The surface covered by this antibody Fv lay on a RusA-like Holliday junction resolvase from Lachnospiraceae. It comprised one face of a helix, the loop that follows it, and the neighbouring strand at the start of the chain. All structures and binding effects described here came from computational models, and none should be taken as an experimental result.

Target sequence: MKYKIIIPGQMKGLNELLNGRYYDKRSRSYHNKVKSENDALCVDAIRFSRSLRKVKIQNPIIIDYRIFAGDKRHDRMNLLSAIDKSFEDALQKTGIIKNDGWDDVLNTTHSFYIDRENPRIEITIMEVDT

Starting Fv: VH: QVQLVQSGAEVKKPGSSVKVSCKASGYTFTDYAMHWVRQAPGQGLEWIGYIYPLNDVIEYNQNFKDKATITADESTNTAYMELSSLRSEDTAFYFCARERDAFDYWGQGTTVTVSS VL: DIQLTQSPSSLSASVGDRVTMSCKSSQSLISSSTGTTYLAWYQQKPGKAPKLLIYWGNKLKSGVPSRFSGSGSGTDFTLTISSLQPEDIATYYCHQYYSGYTFGGGTKLEIK

Predicted complex (target, then binder):
């Protein structure tokens, strides 16, 4: 079984994540505004995906990321690492998958493109039958 | 460029069925949901349902779950909607529409007329 | 089930006028996590398919004249035509895709 998720816009990369930390006086702890923004984009994209309506995935998965960057300023691998971290976390938060260990997410693949007019991430999840 | 071409007008008797087609071109058919929308003459728009062709996820408006059957054929890039047990109140224009950010491309519409 | 109420049901204006029409939702169409608005506006001329004008509440579809704009808060939305043209005679529908898919009843726009 395959599922398609599209995350619109330009997600923040690792360098932006490192600069996103701040002290929250209410909770008296550090938070990351950039991480929170990336997580929210992933959660929304999953919740509003038409291919994932009422879906819970029990089998192991492979995730393919097709990353359409708006410009050439980001380091490709820094962008990928930030995207994968937020997206796998979001899959668990939304209940699509239970866990993201070695037996749950078997592999990831990726490719990089430039699309100045429509930056986005096209994600395909592929279930692996046992 | 994206194009959705629907089958021609249909005249049907009450109690029969009709199958409307929507052939897609200019984009990857499996990447987007295909919706069906009804418009009775002189009336507003009413959502019927969608299919996601990649994995055949289907959702219906509850009012149409016993009336409409939505399918897709990846090999021909064509979505179908079959209406069963036709009645005169099923007389309408029927549109297919692709959902990307909203319903960004629509078919030309198919008139289904149900009369005795 | 999200209800959309459009007002007025019909509207008459002169060429060059600024035209506004309203769409009200029975519940918020804004994602609390991203602020994305799941409301669209369509133009439909008689015997034709609807044409997308505005998506995500205020984003203009490519190729749509800039005289069209969308605005609003989570339940109250407005479509504006800054300077009415003769070719803008149509019925306008709002549409929500936040939860399910619902269309408003339409606003029919006529030229005086």
């Amino acid at each position: 079984m395959k599922y398609k998720i599209i995350i619109p816009g330009q997600m923040k990369g690792l360098n932006e994540l490192l600069n996103g930390r701040y002290y929250d006086k209410r909770s008296r702890s550090y938070h990351n505004k950039v991480k929170s923004e990336n997580d929210a984009l992933c959660v929304d994209a999953i919740r509003f995906s038409r291919s994932l309506r009422k879906v819970k995935i029990q089998n192991p998965i492979i995730i393919d990321y097709r990353i359409f960057a708006g410009d050439k300023r980001h380091d490709r691998m820094n962008l990928l690492s930030a995207i994968d971290k937020s997206f796998e976390d979001a899959l668990q938060k939304t209940g699509i998958i239970k866990n993201d260990g070695w037996d749950d997410v078997l592999n990831t693949t990726h490719s990089f493109y430039i699309d100045r007019e429509n930056p986005r991430i096209e994600i395909t999840i592929m279930e692996v039958d046992t | 460029q994206v194009q959705l071409v629907q089958s021609g007008a249909e005249v049907k008797k009450p109690g029969s069925s009709v199958k409307v087609s929507c052939k897609a071109s200019g984009y990857t058919f499996t990447d987007y949901a295909m919706h069906w929308v009804r418009q009775a003459p002189g009336q507003g728009l009413e959502w019927i349902g969608y299919i996601y062709p990649l994995n055949d996820v289907i959702e219906y408006n509850q009012n149409f779950k016993d009336k409409a059957t939505i399918t897709a054929d990846e090999s021909t890039n064509t979505a179908y909607m079959e209406l069963s047990s036709l009645r005169s109140e099923d007389t309408a224009f029927y549109f297919c529409a692709r959902e990307r950010d909203a319903f960004d491309y629509w078919g030309q519409g198919t008139t289904v007329t149900v009369s005795s | 089930d999200i209800q959309l109420t459009q007002s007025p049901s019909s509207l008459s204006a002169s060429v060059g006028d600024r035209v506004t029409m309203s769409c009200k939702s029975s519940q918020s169409l804004i994602s609390s996590s991203t602020g994305t608005t799941y409301l669209a506006w369509y133009q439909q001329k008689p015997g034709k398919a609807p044409k997308l004008l505005i998506y995500w509440g205020n984003k203009l579809k490519s190729g749509v004249p800039s005289r069209f704009s969308g605005s609003g808060s989570g339940t109250d939305f407005t479509l504006t035509i800054s300077s009415l043209q003769p070719e803008d005679i149509a019925t306008y529908y709002c549409h929500q895709y936040y939860s399910g898919y619902t269309f408003g009843g339409g606003t029919k726009l006529e030229i005086k």

Numbering runs sequentially along each chain. Binder residues carry the label VH or VL, and unlabelled residues belong to the target. In the starting design, which served as the first lead, the second VH loop lay against Met1 to Lys4 and reached across to Arg50, Ser51 and Arg53. The first VL loop covered the helix from Ala40 to Phe48, and both chains met at Arg50.

In round 1, VH Leu54Glu was predicted to weaken binding greatly. The leucine had packed along Lys2, Tyr3 and Lys4 of the strand. Glutamate instead lay against Met1 and Lys2, hydrogen bonding to the Lys2 backbone. The pose shifted: VH Asp31 gained a salt bridge to Lys2, but VH Tyr50 and VH Asn55 each lost a backbone hydrogen bond, and VH Tyr52 left Lys4. An acid might seem a natural partner for lysines, yet their long hydrocarbon stems also offer a nonpolar surface, which leucine probably suited better.

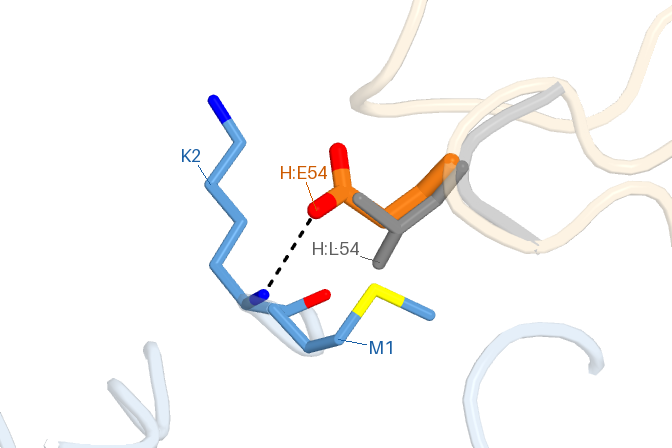
VH Leu54Glu beside Met1 and Lys2, with the old binder laid onto the new pose; in the close-ups, old side chains are gray, new ones orange and target residues blue. Only one of the repeated predictions is pictured each time, with dashes for its possible hydrogen bonds; the description keeps to bonds found in a majority of the models.

Round 2 introduced VH Asn55His, and the design ranked far lower. Asparagine had rested on Met1 and hydrogen bonded to the backbones of both Lys2 and Ser51, linking the strand to the helix. The variant could not be placed on the target with confidence, so its contacts were unknown. A plausible reading is that the larger ring could not reproduce the two bonds of the compact amide.

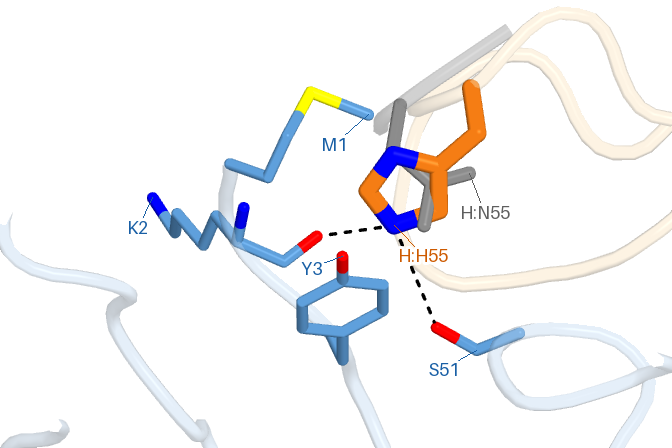
VH Asn55His with Met1, Lys2, Tyr3 and Ser51.

Round 3 combined VH Val57Asn, VL Ile30Arg and VL Thr36Arg. The modelled interface improved, and this design became the current lead. Valine had only grazed the end of the helix, whereas asparagine hydrogen bonded to the backbones of Arg50, Ser51 and Arg53. Helix ends expose unpaired carbonyl groups, which an amide can satisfy. VL Arg30 made no lasting contact, and VL Arg36 only brushed Pro8, Leu41 and Asp44. Elsewhere, VH Tyr32 settled on Ile6 and VL Tyr38 bonded to Asp44, while VH Tyr50 and VL Tyr97 lost hydrogen bonds to Arg50. The asparagine was the likeliest contributor, although the three substitutions were not separated.

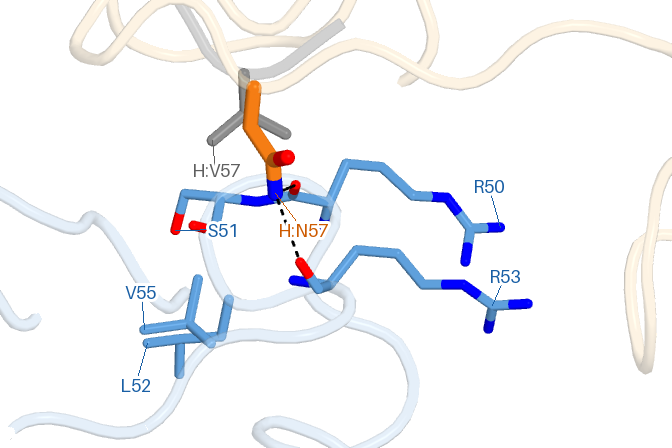
VH Val57Asn with Arg50, Ser51, Leu52, Arg53 and Val55.

With VH Asp31Tyr, VL Arg36Ser and VL Tyr101Asn in round 4, predicted affinity decreased. Tyrosine at VH 31 packed on Lys4 and removed an unfavourable approach to Glu122, but gave up the aspartate's salt bridge to Lys4. VL Tyr101 had both packed on Arg50 and hydrogen bonded to it, and the shorter asparagine scarcely reached it. VL Ser36 remained at the margin. Either of the lost interactions could have accounted for the decline.

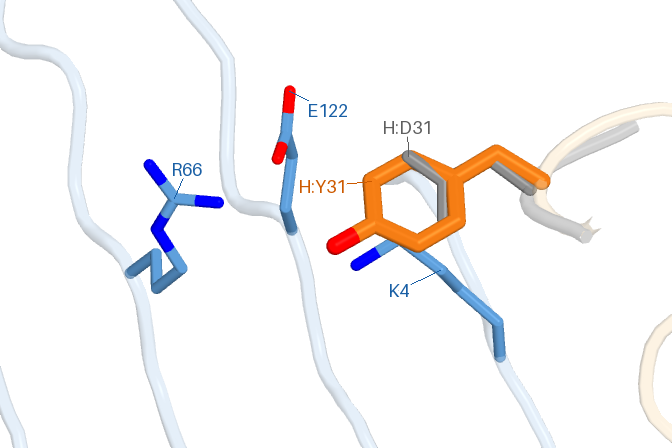
VH Asp31Tyr with Lys4, Arg66 and Glu122.

Round 5 brought together VH Tyr32Arg, VH Asn55Ser and VL Tyr101Val, and the modelled interface deteriorated. Arginine at VH 32 lost most of the ring's contact with the nonpolar Ile6. VH Ser55 touched Tyr3 and kept the bond to the Ser51 backbone, but no longer bridged to Lys2. VL Val101, short and unable to hydrogen bond through its side chain, hardly met Arg50. Contacts had thinned at all three sites, so no single cause could be assigned.

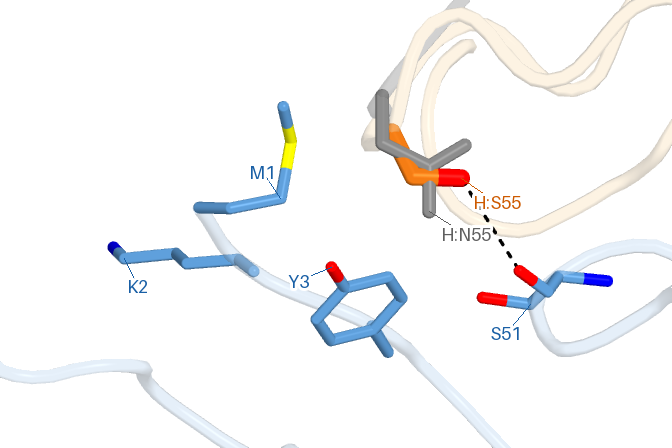
VH Asn55Ser with Met1, Lys2, Tyr3 and Ser51.

The round 6 substitutions, VH Asn57Tyr, VH Glu59Gly and VL Tyr38His, were predicted to weaken binding severely. No reliable pose emerged. In the current lead, VH Asn57 bonded to the end of the helix, VH Glu59 formed a salt bridge with Arg53, and VL Tyr38 engaged Asp44 and Phe48. Disturbing both ends of the helical patch at once may have left too little to fix the Fv's position.

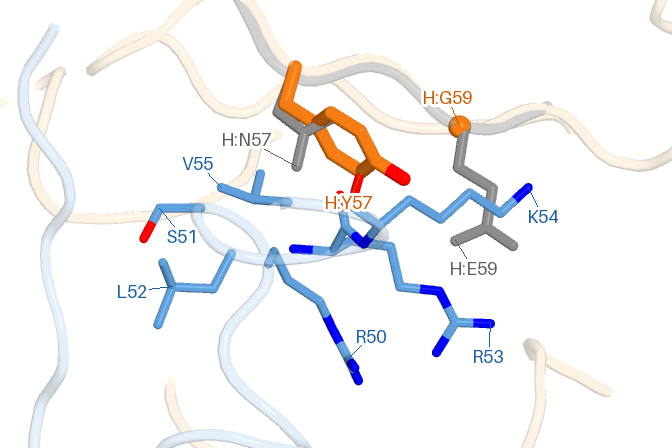
VH Asn57Tyr and VH Glu59Gly near Arg50 through Val55, with the variant laid onto the earlier design's pose.

Round 7 tested VL Ser33Ala, which left predicted affinity essentially unchanged. Alanine packed on Ala40 just as serine had, suggesting that the hydroxyl added little against this small nonpolar residue. The current lead was retained.

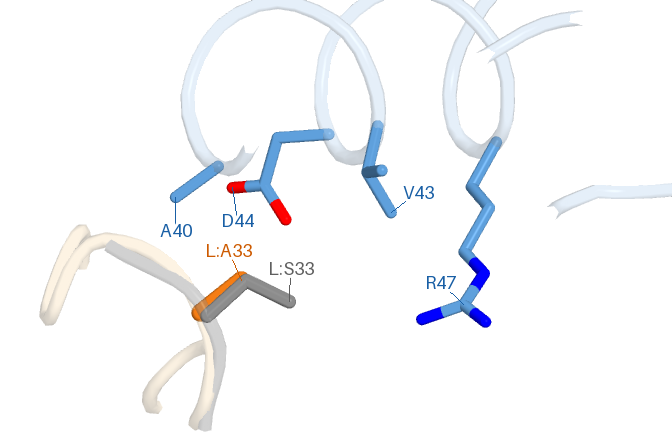
VL Ser33Ala with Ala40, Val43, Asp44 and Arg47.

In round 8, VH Asp31Gln, VL Ser33Ala and VL Tyr101Asp together ranked about level with the current lead and were not kept. Glutamine at VH 31 packed on Lys4 and hydrogen bonded to Glu122, relieving the repulsion at the price of the salt bridge. VL Ala33 again rested on Ala40. VL Asp101 formed a salt bridge with Arg50, and VH Tyr50 recovered its bond to that residue's backbone. The substitutions could each have been neutral, or gains and losses could have cancelled.

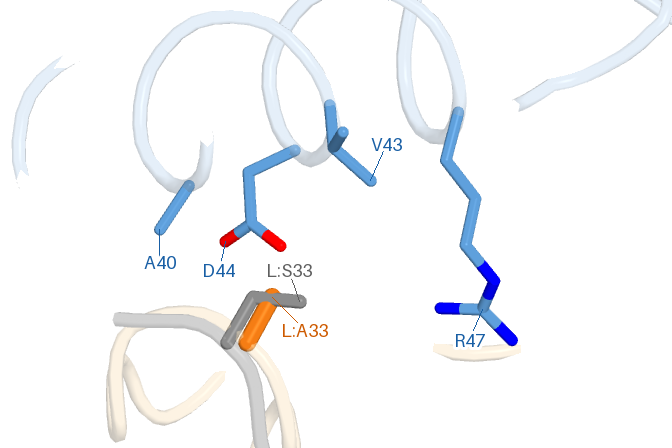
VL Ser33Ala, as modelled in round 8, with Ala40, Val43, Asp44 and Arg47.

VH Tyr52Phe, in round 9, was predicted to strengthen binding and was carried forward. Phenylalanine packed on the same residues as tyrosine, namely Lys4, Arg50 and Ser51, so the contacts did not explain the gain. One possibility is that the hydroxyl, which had no hydrogen bond to the target, was costly to withdraw from water.

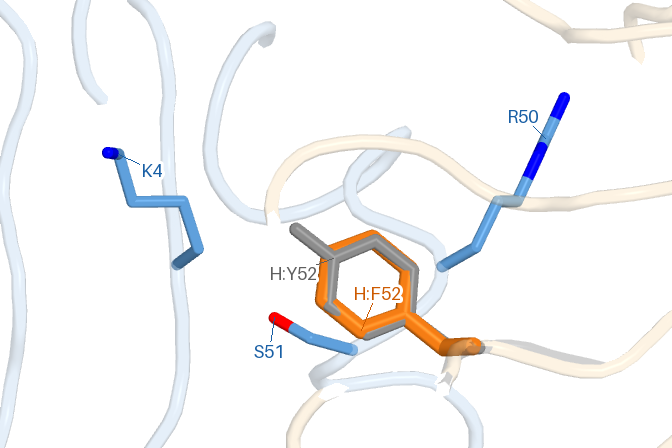
VH Tyr52Phe with Lys4, Arg50 and Ser51.

Round 10 applied VL Tyr101Asp alone. Predicted affinity increased, and the variant became the current lead. A salt bridge to Arg50 replaced the tyrosine's packing and hydrogen bond, and VH Tyr50 again bonded to the Arg50 backbone. Charge probably mattered here, since the similarly sized asparagine had made little contact in round 4. The gain also hinted that VH Asp31Gln had offset a benefit in round 8, although that design still carried VH Tyr52.

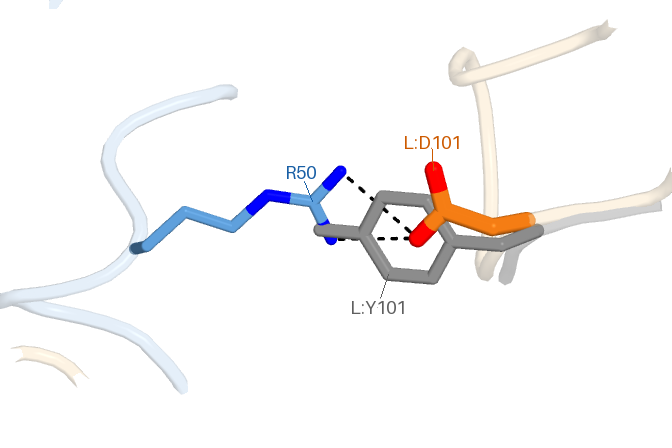
VL Tyr101Asp with Arg50.

The design bearing VH Glu99Thr ranked lower in round 11. Glutamate had packed along Arg50 and formed a salt bridge with it, while threonine, shorter and uncharged, only skimmed it. New packing between VH Arg100 and Ile6 did not make up the difference. Even with VL Asp101 present, Arg50 appeared to benefit from this acidic partner on VH.

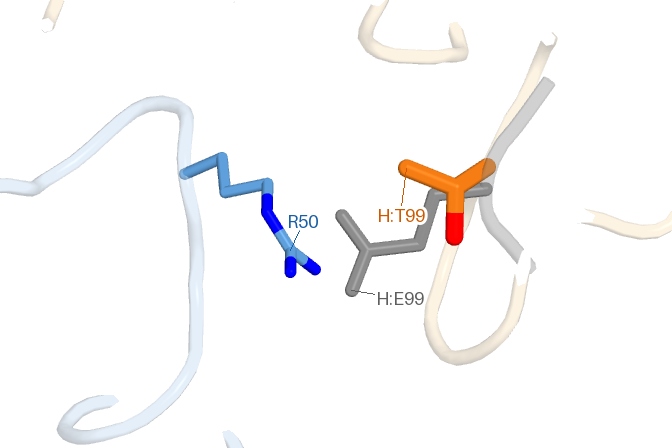
VH Glu99Thr with Arg50.

Round 12, VH Tyr50Phe, brought no appreciable change to predicted binding, and tyrosine stayed. The hydrogen bond to the Arg50 backbone disappeared, but the ring still packed on Arg50 and now also on Arg53. Either the bond was worth little or the added packing compensated for it.

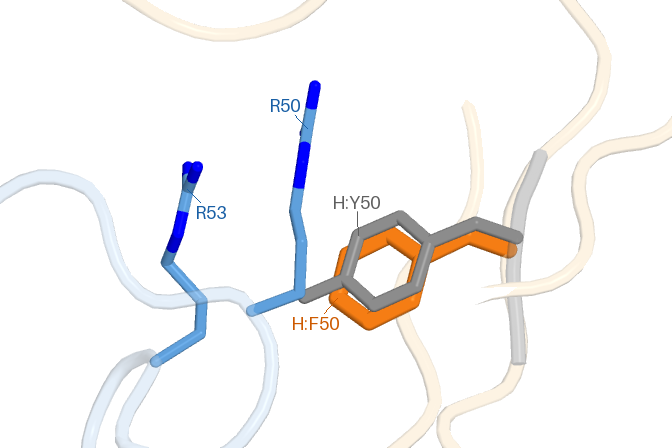
VH Tyr50Phe with Arg50 and Arg53.

In round 13, VL Ser33Lys ranked about the same as the current lead and was set aside. Lysine packed on Ala40 and formed no salt bridge with the nearby Asp44, while VH Arg100 drew close to the like-charged Arg120. Tolerance of both alanine and lysine suggested an open position at the rim of the interface.

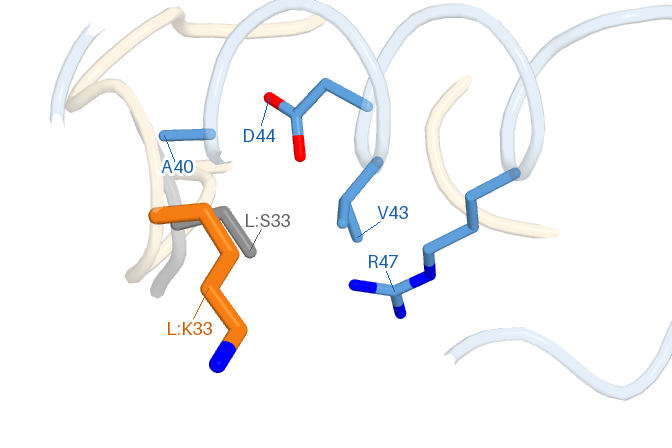
VL Ser33Lys with Ala40, Val43, Asp44 and Arg47.

After VL Tyr97Phe in round 14, the modelled interface was neither better nor worse, and the current lead stood. Both rings made only glancing contact with Phe48 and Arg50, and VH Arg100 again approached Arg120. With the side chain so lightly engaged, its hydroxyl probably had little bearing on the interface.

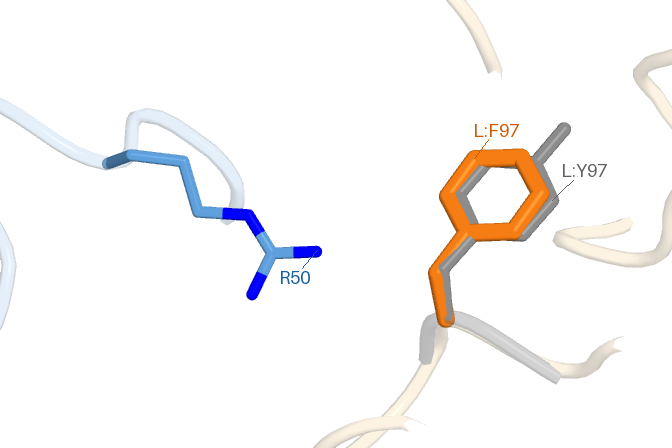
VL Tyr97Phe with Arg50.

Round 15 joined VH Asn57Lys, VH Glu99Thr and VL Tyr98Phe, and predicted affinity decreased sharply. VH Lys57 packed on Arg53 and bonded to its backbone, but lost the bonds to Arg50 and Ser51 and brought positive charge to an already basic patch. VH Thr99 again forfeited the salt bridge to Arg50, while VL Phe98 preserved the packing on Phe48. Because the drop exceeded that for VH Glu99Thr alone, the other substitutions probably added to it, with the lysine the likelier cause.

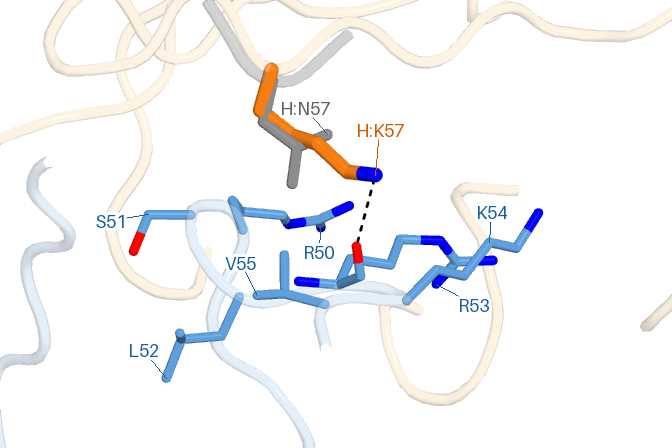
VH Asn57Lys with Arg50 through Val55.

Round 16 made the substitutions VH Phe52Tyr, VH Asn57Val and VL Thr34Gly, which together were predicted to weaken binding. The first two restored starting residues: VH Tyr52 kept the same packing partners, and VH Val57 lost the backbone hydrogen bonds. VL Thr34 had packed on Ala40, Leu41 and Asp44 and hydrogen bonded to Asp44, whereas glycine offered only a backbone bond to Asp44. Its neighbours rearranged, with VL Ser33 moving from Ala40 to Val43 and Asp44. Round 9 implicated the tyrosine, but the shares of the other two substitutions remained unresolved.

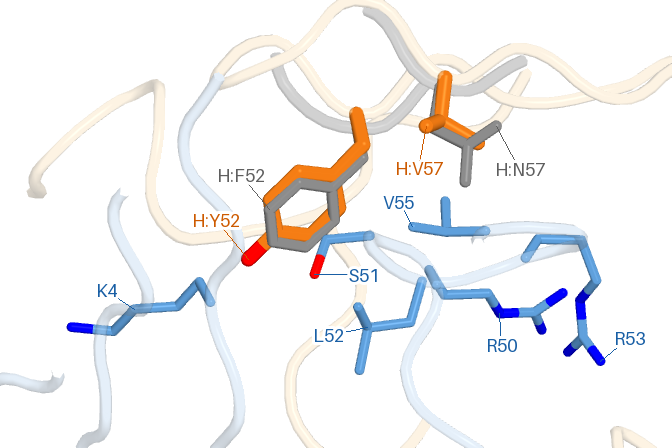
VH Phe52Tyr and VH Asn57Val with Lys4, Arg50, Ser51, Leu52, Arg53 and Val55.

In round 17, VH Tyr50Asp left the ranking effectively unchanged and was not adopted. Aspartate formed salt bridges with Arg50 and Arg53, and VH Asn57 gained further hydrogen bonds to Arg53. Against this, the ring's packing and its bond to the Arg50 backbone were lost, as was the packing of VH Glu99 on Arg50. Both arginines already had acidic partners, so another may have been worth only as much as the contacts it displaced.

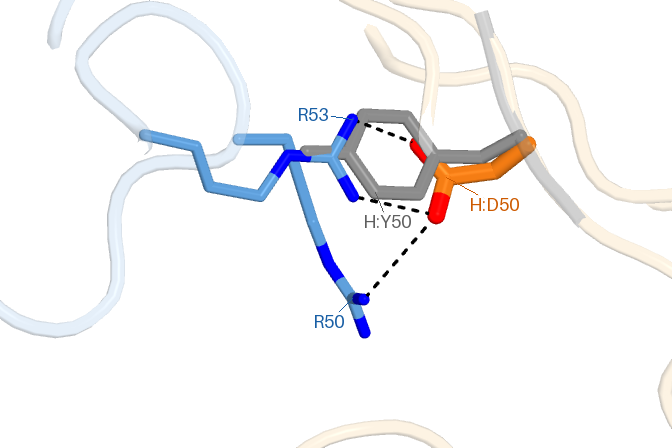
VH Tyr50Asp with Arg50 and Arg53.

The best design overall was the lead from round 10, carrying VH Tyr52Phe, VH Val57Asn, VL Ile30Arg, VL Thr36Arg and VL Tyr101Asp. It ranked far higher than the starting Fv, and its interface was predicted with confidence.

Final Fv: VH: QVQLVQSGAEVKKPGSSVKVSCKASGYTFTDYAMHWVRQAPGQGLEWIGYIFPLNDNIEYNQNFKDKATITADESTNTAYMELSSLRSEDTAFYFCARERDAFDYWGQGTTVTVSS VL: DIQLTQSPSSLSASVGDRVTMSCKSSQSLRSSSTGRTYLAWYQQKPGKAPKLLIYWGNKLKSGVPSRFSGSGSGTDFTLTISSLQPEDIATYYCHQYYSGDTFGGGTKLEIK

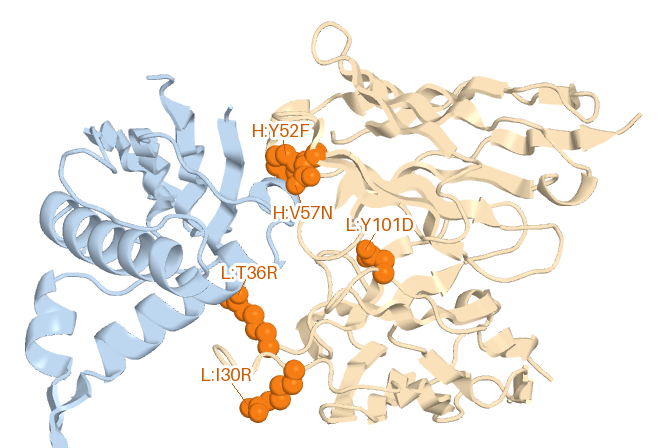
The whole final complex, with the target in pale blue, the binder in pale orange and the side chains that differ from the start as orange spheres.

Taken together, the predictions favoured a binder organised around Arg50, with acids at VH 99 and VL 101 to meet its charge and phenylalanine at VH 52 to pack between it and Lys4. They favoured leucine at VH 54 against the strand, and compact amides at VH 55 and, on less direct evidence, VH 57 to bond with exposed backbone. The best design also kept VH Asp31 and VH Glu59 opposite Lys4 and Arg53, VL Thr34 and VL Tyr38 at Asp44, and aromatic rings on Ile6 and Phe48, although none of these was tested alone. VL 33, VL 97 and VH 50 tolerated the substitutions tried. The changes to avoid, by these models, were an acid at VH 54, histidine at VH 55, loss of the acid at VH 99, and probably bulky or basic side chains at VH 57. Although the surface was rich in positive charge, an added acid was predicted to help only at VL 101, where it paired directly with Arg50.